User: What surface does this 92-residue minibinder cover on its target, an AraC-type DNA-binding protein from Thalassobaculum?

Target: MSHVSRRVGRRSADRSDLAVEPLQPGLQHAEPDYSVRSEKMSVPSHPMDGRSIFQDFASGISLHATDAIEMADIQSRATLQPGVSLLLLLEGAVDATVEGTAIQCNARRGPVGRIISVTRPTTLLRTSTRGRYVRKVTLRIPLAWFEERGCGDPASTQSRELATFLRTHNSVKEWEPSTGAVRSAEDLLARSADGGVLASIAGERDMLNMLADALSAFRDDEPRPMPRHLRSRDIVRAQTARELILRSLDDGLHLPDIAEQTGMSVSTLQRVFRDCFGQTVMEFARVRRLEMARDLLDRDGLSVGDVAQRAGYSSPANFATAFHRKFGYPPSQVKERARRAAIAETEQV

Starting binder: MSNFDIDFDSFDLERKEEFSDDLLGQSSWKLDWLEANAGEEYQEEVAEARKRLDAVTLAVFEQMMEDEIDPEALREAFSVAQEVSELYRRVR

Expert: It covers a broad, arginine-rich surface: strands and loops around target Ile69, Glu91 and Tyr133, a helix around Arg183, and a helical region around Ser267 and Met282. All structures and outcomes here are computed predictions, not measurements.

User: Does D5N/E18K/D21Y/Q26M make the binder stick better?

Expert: No, predicted binding worsens. Binder Tyr21 gives up salt bridges to target Arg108 and Arg274, while Lys18 brings positive charge near the latter. Binder Met26 loses glutamine's contacts around target Glu91. Any of these could contribute.

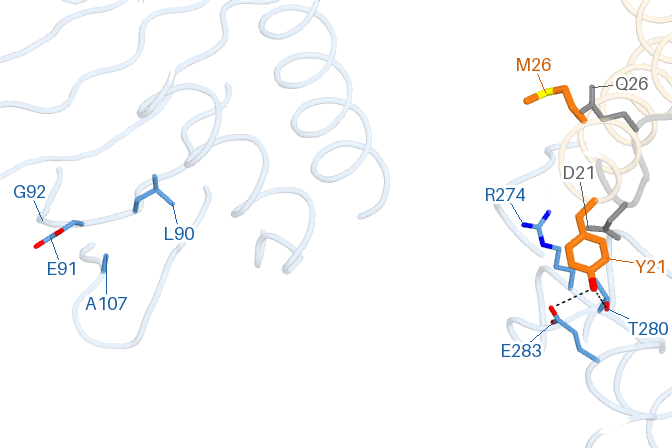
D21Y and Q26M, old side chains gray and new orange, with target residues including Glu91 and Arg274 in blue. The close-ups each come from a single predicted structure, whose polar contacts are dashed; the discussion ignores those that don't recur across predictions.

User: Would G25D/V60R/R89D/R90Q bind more weakly or more strongly?

Expert: More weakly, the prediction suggests, and it yields no reliable pose. Binder Arg89 had paired with target Glu186, which aspartate might repel, but that replacement is not isolated.

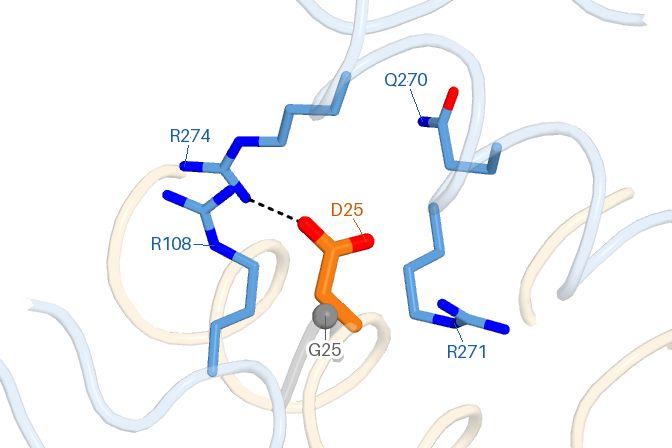
G25D with target Arg108, Arg271 and Arg274.

User: Is R92L likely to strengthen binding?

Expert: Yes, the predicted gain is large. The binder's terminal Arg92 rested against target Thr179. Leucine instead lies against target Val182, Arg183 and Glu186, keeping the backbone hydrogen bond to Arg183. A compact hydrophobic group probably suits the valine and the carbon stems of its charged neighbors. This becomes the working design.

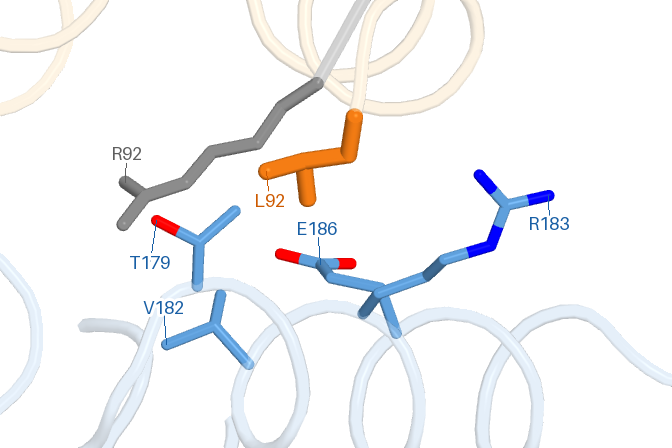
R92L with target Thr179, Val182, Arg183 and Glu186.

User: Is R15E enhancing, neutral or detrimental for affinity?

Expert: Detrimental, as modelled. Binder Arg15 formed a salt bridge with target Asp73. Glutamate pairs with target Lys40 and Arg130 instead, but sits near the negative Asp73. This mixed exchange does not clearly explain the loss.

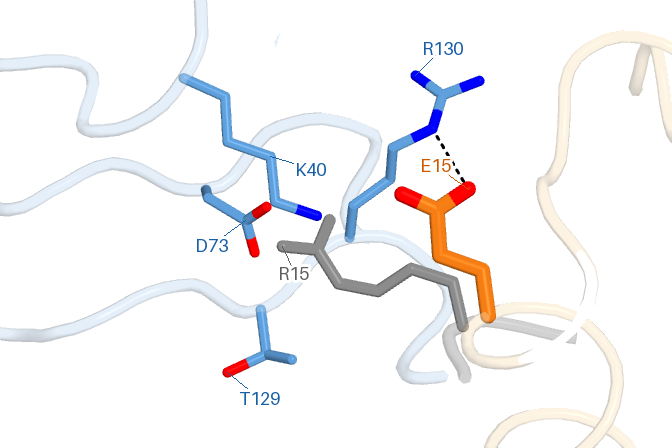
R15E with target Lys40, Asp73 and Arg130.

User: Does L13Y/D32P/E66R/R89L improve binding?

Expert: No, predicted binding is far worse, with no dependable pose. The replacements remove binder Asp32's salt bridge to target Arg271 and binder Glu66's hydrogen bond to target Ser314. Proline may also disrupt the binder's first helix.

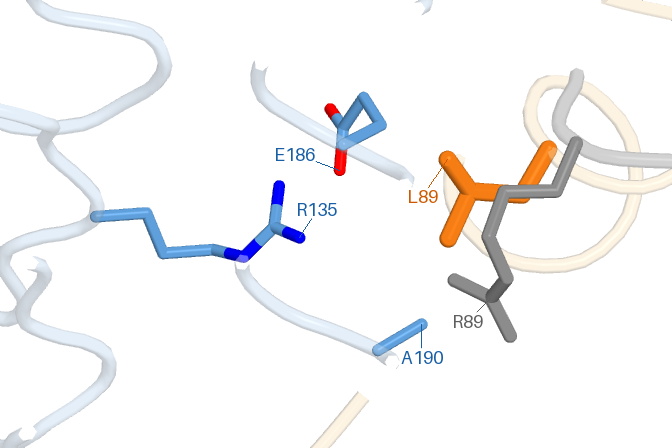
R89L with target Arg135, Glu186 and Ala190.

User: Would E18D/Q26L/K30V/S85P be weaker or stronger than the working design?

Expert: Much weaker, by prediction, and its placement is uncertain. Binder Gln26, Lys30 and Ser85 all touched target Glu91. Nonpolar replacements plausibly leave that acid without partners, and proline could distort the third helix.

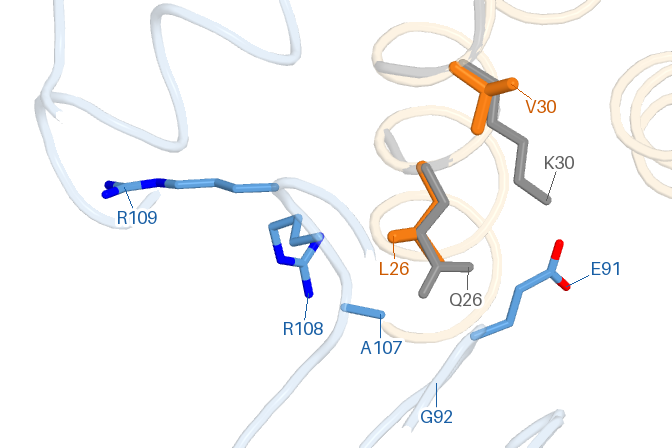
Q26L and K30V laid onto the earlier design's pose, with target Glu91, Gly92 and Ala107.

User: Is M65E likely to tighten binding?

Expert: No, it is predicted to be neutral. Binder Met65 lay against target Met282 and Arg289. Glutamate keeps the Met282 contact, perhaps all that is needed here. The working design retains methionine.

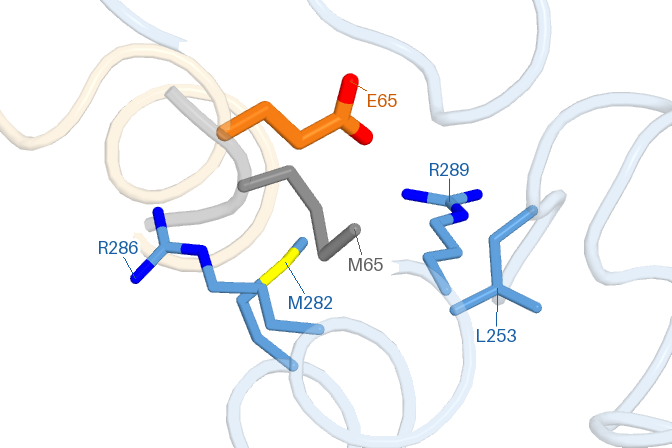
M65E with target Met282, Arg286 and Arg289.

User: How would you classify Q26H?

Expert: Enhancing for predicted affinity. In the binder's first helix, Gln26 hydrogen-bonded to the backbone of target Gly92. Histidine bonds to the backbones of target Leu90 and Ala107 while staying against Glu91. Its rigid polar ring may bridge this strand and loop better. Q26H is carried forward.

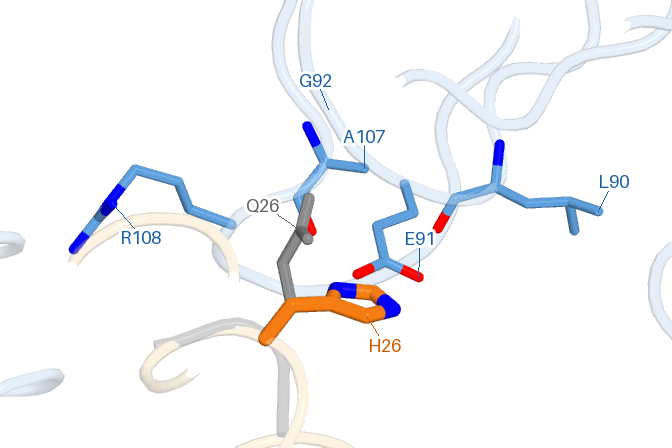
Q26H with target Leu90, Glu91, Gly92 and Ala107.

User: Does D5N/I6T/A36E/M64Q help the binder stick?

Expert: Yes, predicted binding improves. In the binder's opening loop, Thr6 keeps isoleucine's contacts, adds a hydrogen bond to target Asp49 and touches Met71, so a small polar side chain may suit this mixed surface. Binder Asn5 and Gln64 preserve earlier contacts, and Glu36 makes no lasting one. No replacement can be credited alone, and all four join the working design.

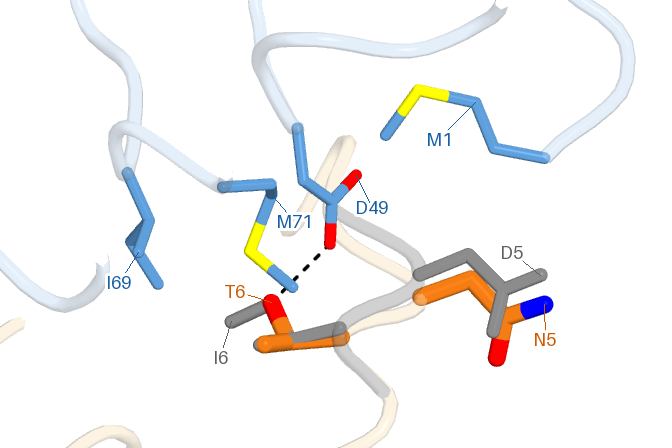
I6T and D5N with target Asp49, Ile69 and Met71.

User: Would F19V/L23V/S28N/Y88M weaken or strengthen binding?

Expert: Weaken it, according to the prediction. Binder Phe19, Leu23 and Tyr88 covered target Ile69, Tyr133 and Glu186, respectively, and their smaller replacements largely lose that packing. Binder Asn28 also trades serine's hydrogen bonds for one to the target's Ser267 backbone. Reduced packing is a plausible cause.

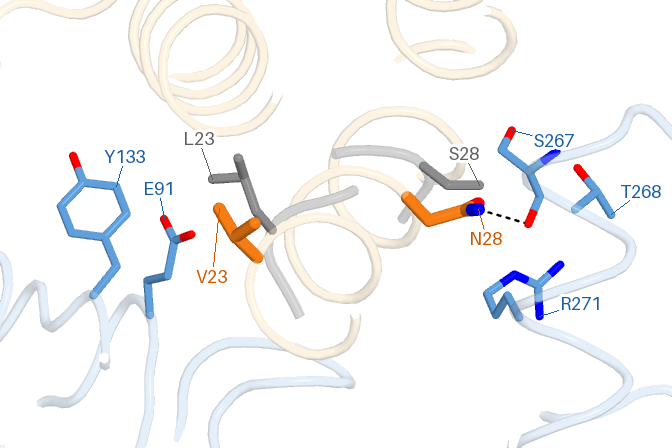
S28N and L23V with target Tyr133, Ser267 and Arg271.

User: Is R15E likely to strengthen the current working design?

Expert: No, here it is predicted to be neutral. The binder swaps a salt bridge with target Asp73 for one with Arg130, possibly an even trade. Since the same replacement hurt earlier, its effect seems to depend on context. Binder Arg15 stays.

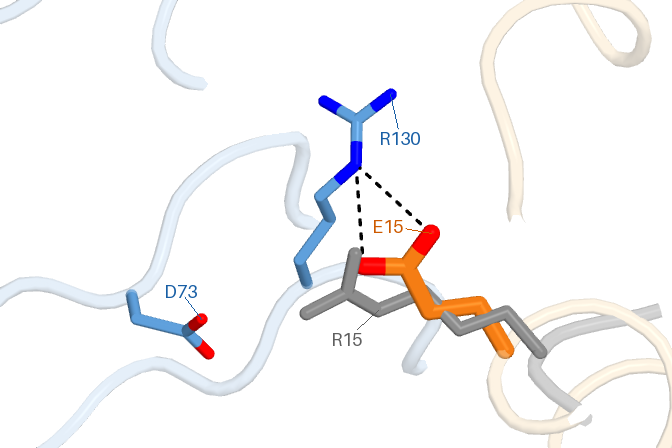
R15E with target Asp73 and Arg130.

User: Is N5H/Y88F/R89K/L92M enhancing, neutral or detrimental?

Expert: Strongly detrimental in the prediction. Binder Phe88 loses tyrosine's contact with target Glu186, and binder Lys89 still pairs with target Asp187 but leaves Ala190. Binder Met92 shifts from target Glu186 toward Thr179, while binder His5 keeps its backbone bond. Small losses along one target helix may add up, though they hardly explain so large a drop.

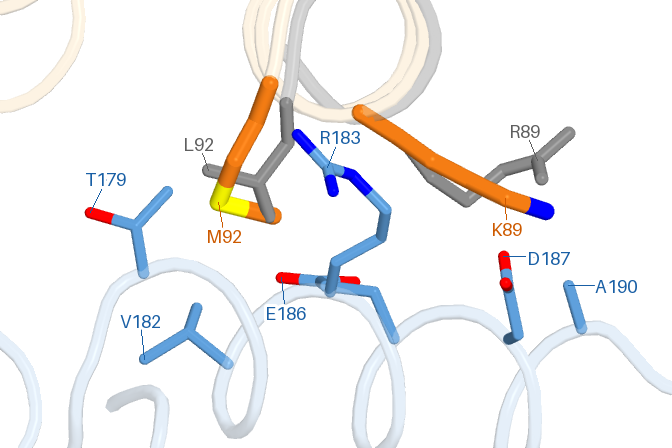
L92M and R89K with target Val182, Glu186 and Asp187.

User: Does N3Y/F11Q/R15K/R89H give a better grip?

Expert: No, computed binding worsens. Binder Gln11 loses most of phenylalanine's packing against target Met71, Arg130 and Gly131, and binder Tyr3 leaves target Arg51. Binder His89 reduces the salt bridge with target Asp187 to a hydrogen bond, although Lys15 keeps its own bridge. The cost may be shared.

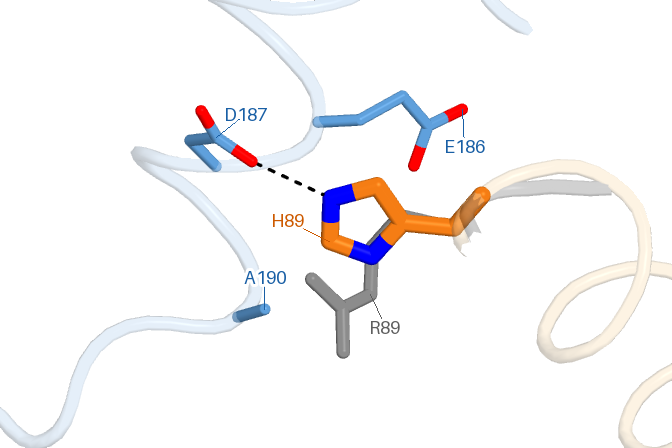
R89H with target Glu186, Asp187 and Ala190.

User: Would S28A bind more weakly or more strongly?

Expert: Probably neither, as predicted binding is roughly equal. Alanine loses hydrogen bonds to target Thr268 and Arg271 but still nestles against Ser267 and Arg271. Binder Asp32 picks up a bond to target Thr268, which may compensate. The working design keeps serine.

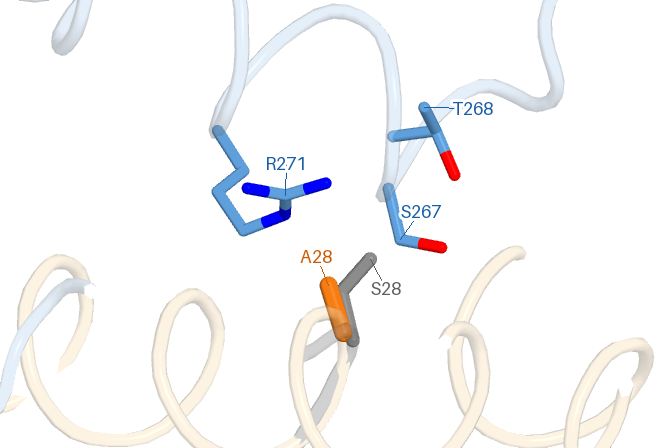
S28A with target Ser267, Thr268 and Arg271.

User: Is N5W/F11W/D32E/D54H likely to strengthen binding?

Expert: No, it is expected to weaken it. Binder His54 loses aspartate's hydrogen bonds to target Ser267, and binder Trp5 loses the backbone bond to target Asp49. Binder Trp11 and Glu32 keep their predecessors' partners, so they seem less likely causes.

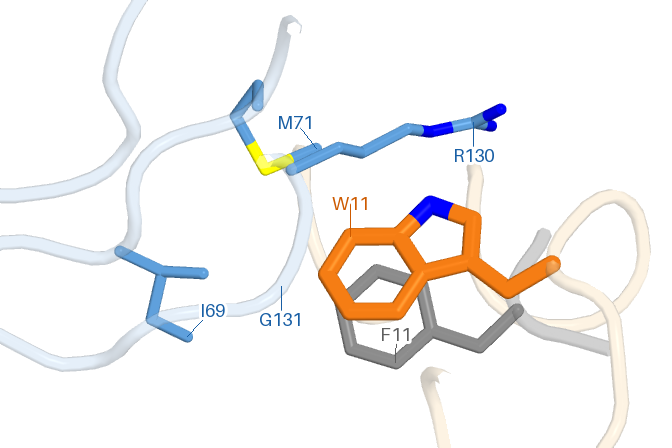
F11W with target Met71, Arg130 and Gly131.

User: How would you classify E17D/K30Y/T57A/F78L?

Expert: Highly detrimental to predicted affinity. Binder Tyr30 reaches target Leu90 and Pro111 but forfeits lysine's salt bridge with Glu91. Binder Ala57 and Leu78 lose packing against target Val266 and Ile69, respectively, while binder Asp17 keeps its salt bridge. Lost charge pairing and thinner packing may both matter.

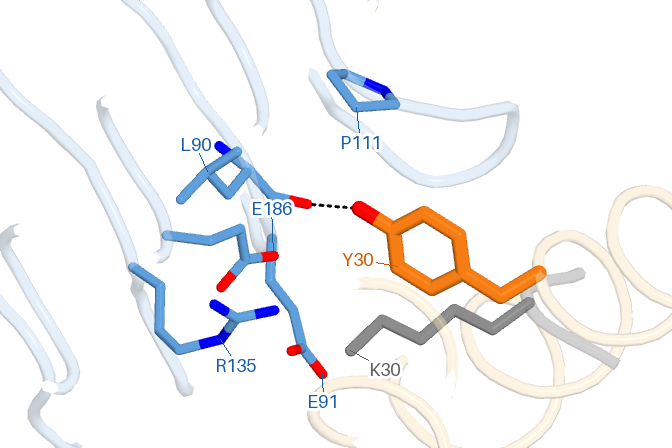
K30Y with target Leu90, Glu91 and Pro111.

User: Which design comes out best overall?

Expert: The one carrying D5N/I6T/Q26H/A36E/M64Q/R92L. It is predicted to bind far better than the start, with a confidently modelled interface.

Final binder: MSNFNTDFDSFDLERKEEFSDDLLGHSSWKLDWLEENAGEEYQEEVAEARKRLDAVTLAVFEQQMEDEIDPEALREAFSVAQEVSELYRRVL

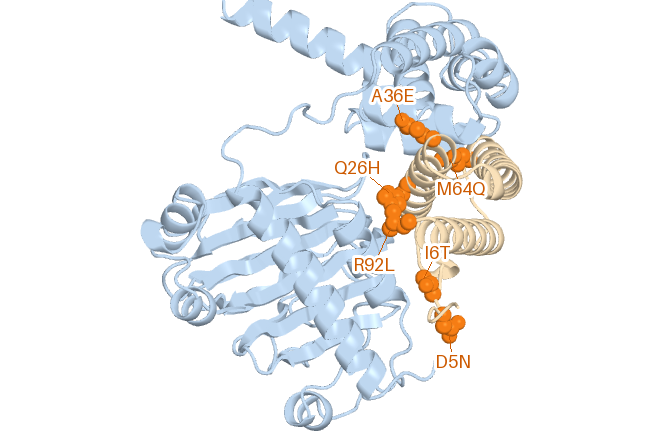
The final complex, target pale blue and binder pale orange, with side chains that differ from the start as orange spheres.

User: What does this target want from a binder?

Expert: The predictions most clearly favor leucine at binder position 92, against the target helix around Val182, and histidine at 26, bonding to the target backbone near Glu91. Threonine at 6, beside target Asp49, is favored as part of a group.

Combined replacements suggest keeping binder aromatics at 11, 19, 78 and 88, and Leu23 against target Tyr133. They also support binder Asp21, Lys30, Asp54 and Arg89, facing target Arg108, Glu91, Ser267 and Asp187, respectively. Binder Phe61 covers a hydrophobic patch around target Leu255 and Met282, though no variant tests it.

Binder positions 28 and 65 tolerate alanine and glutamate, respectively, without gain. The predictions disfavor variants that put proline in helices, shrink packed side chains or strip target Glu91 of its polar partners.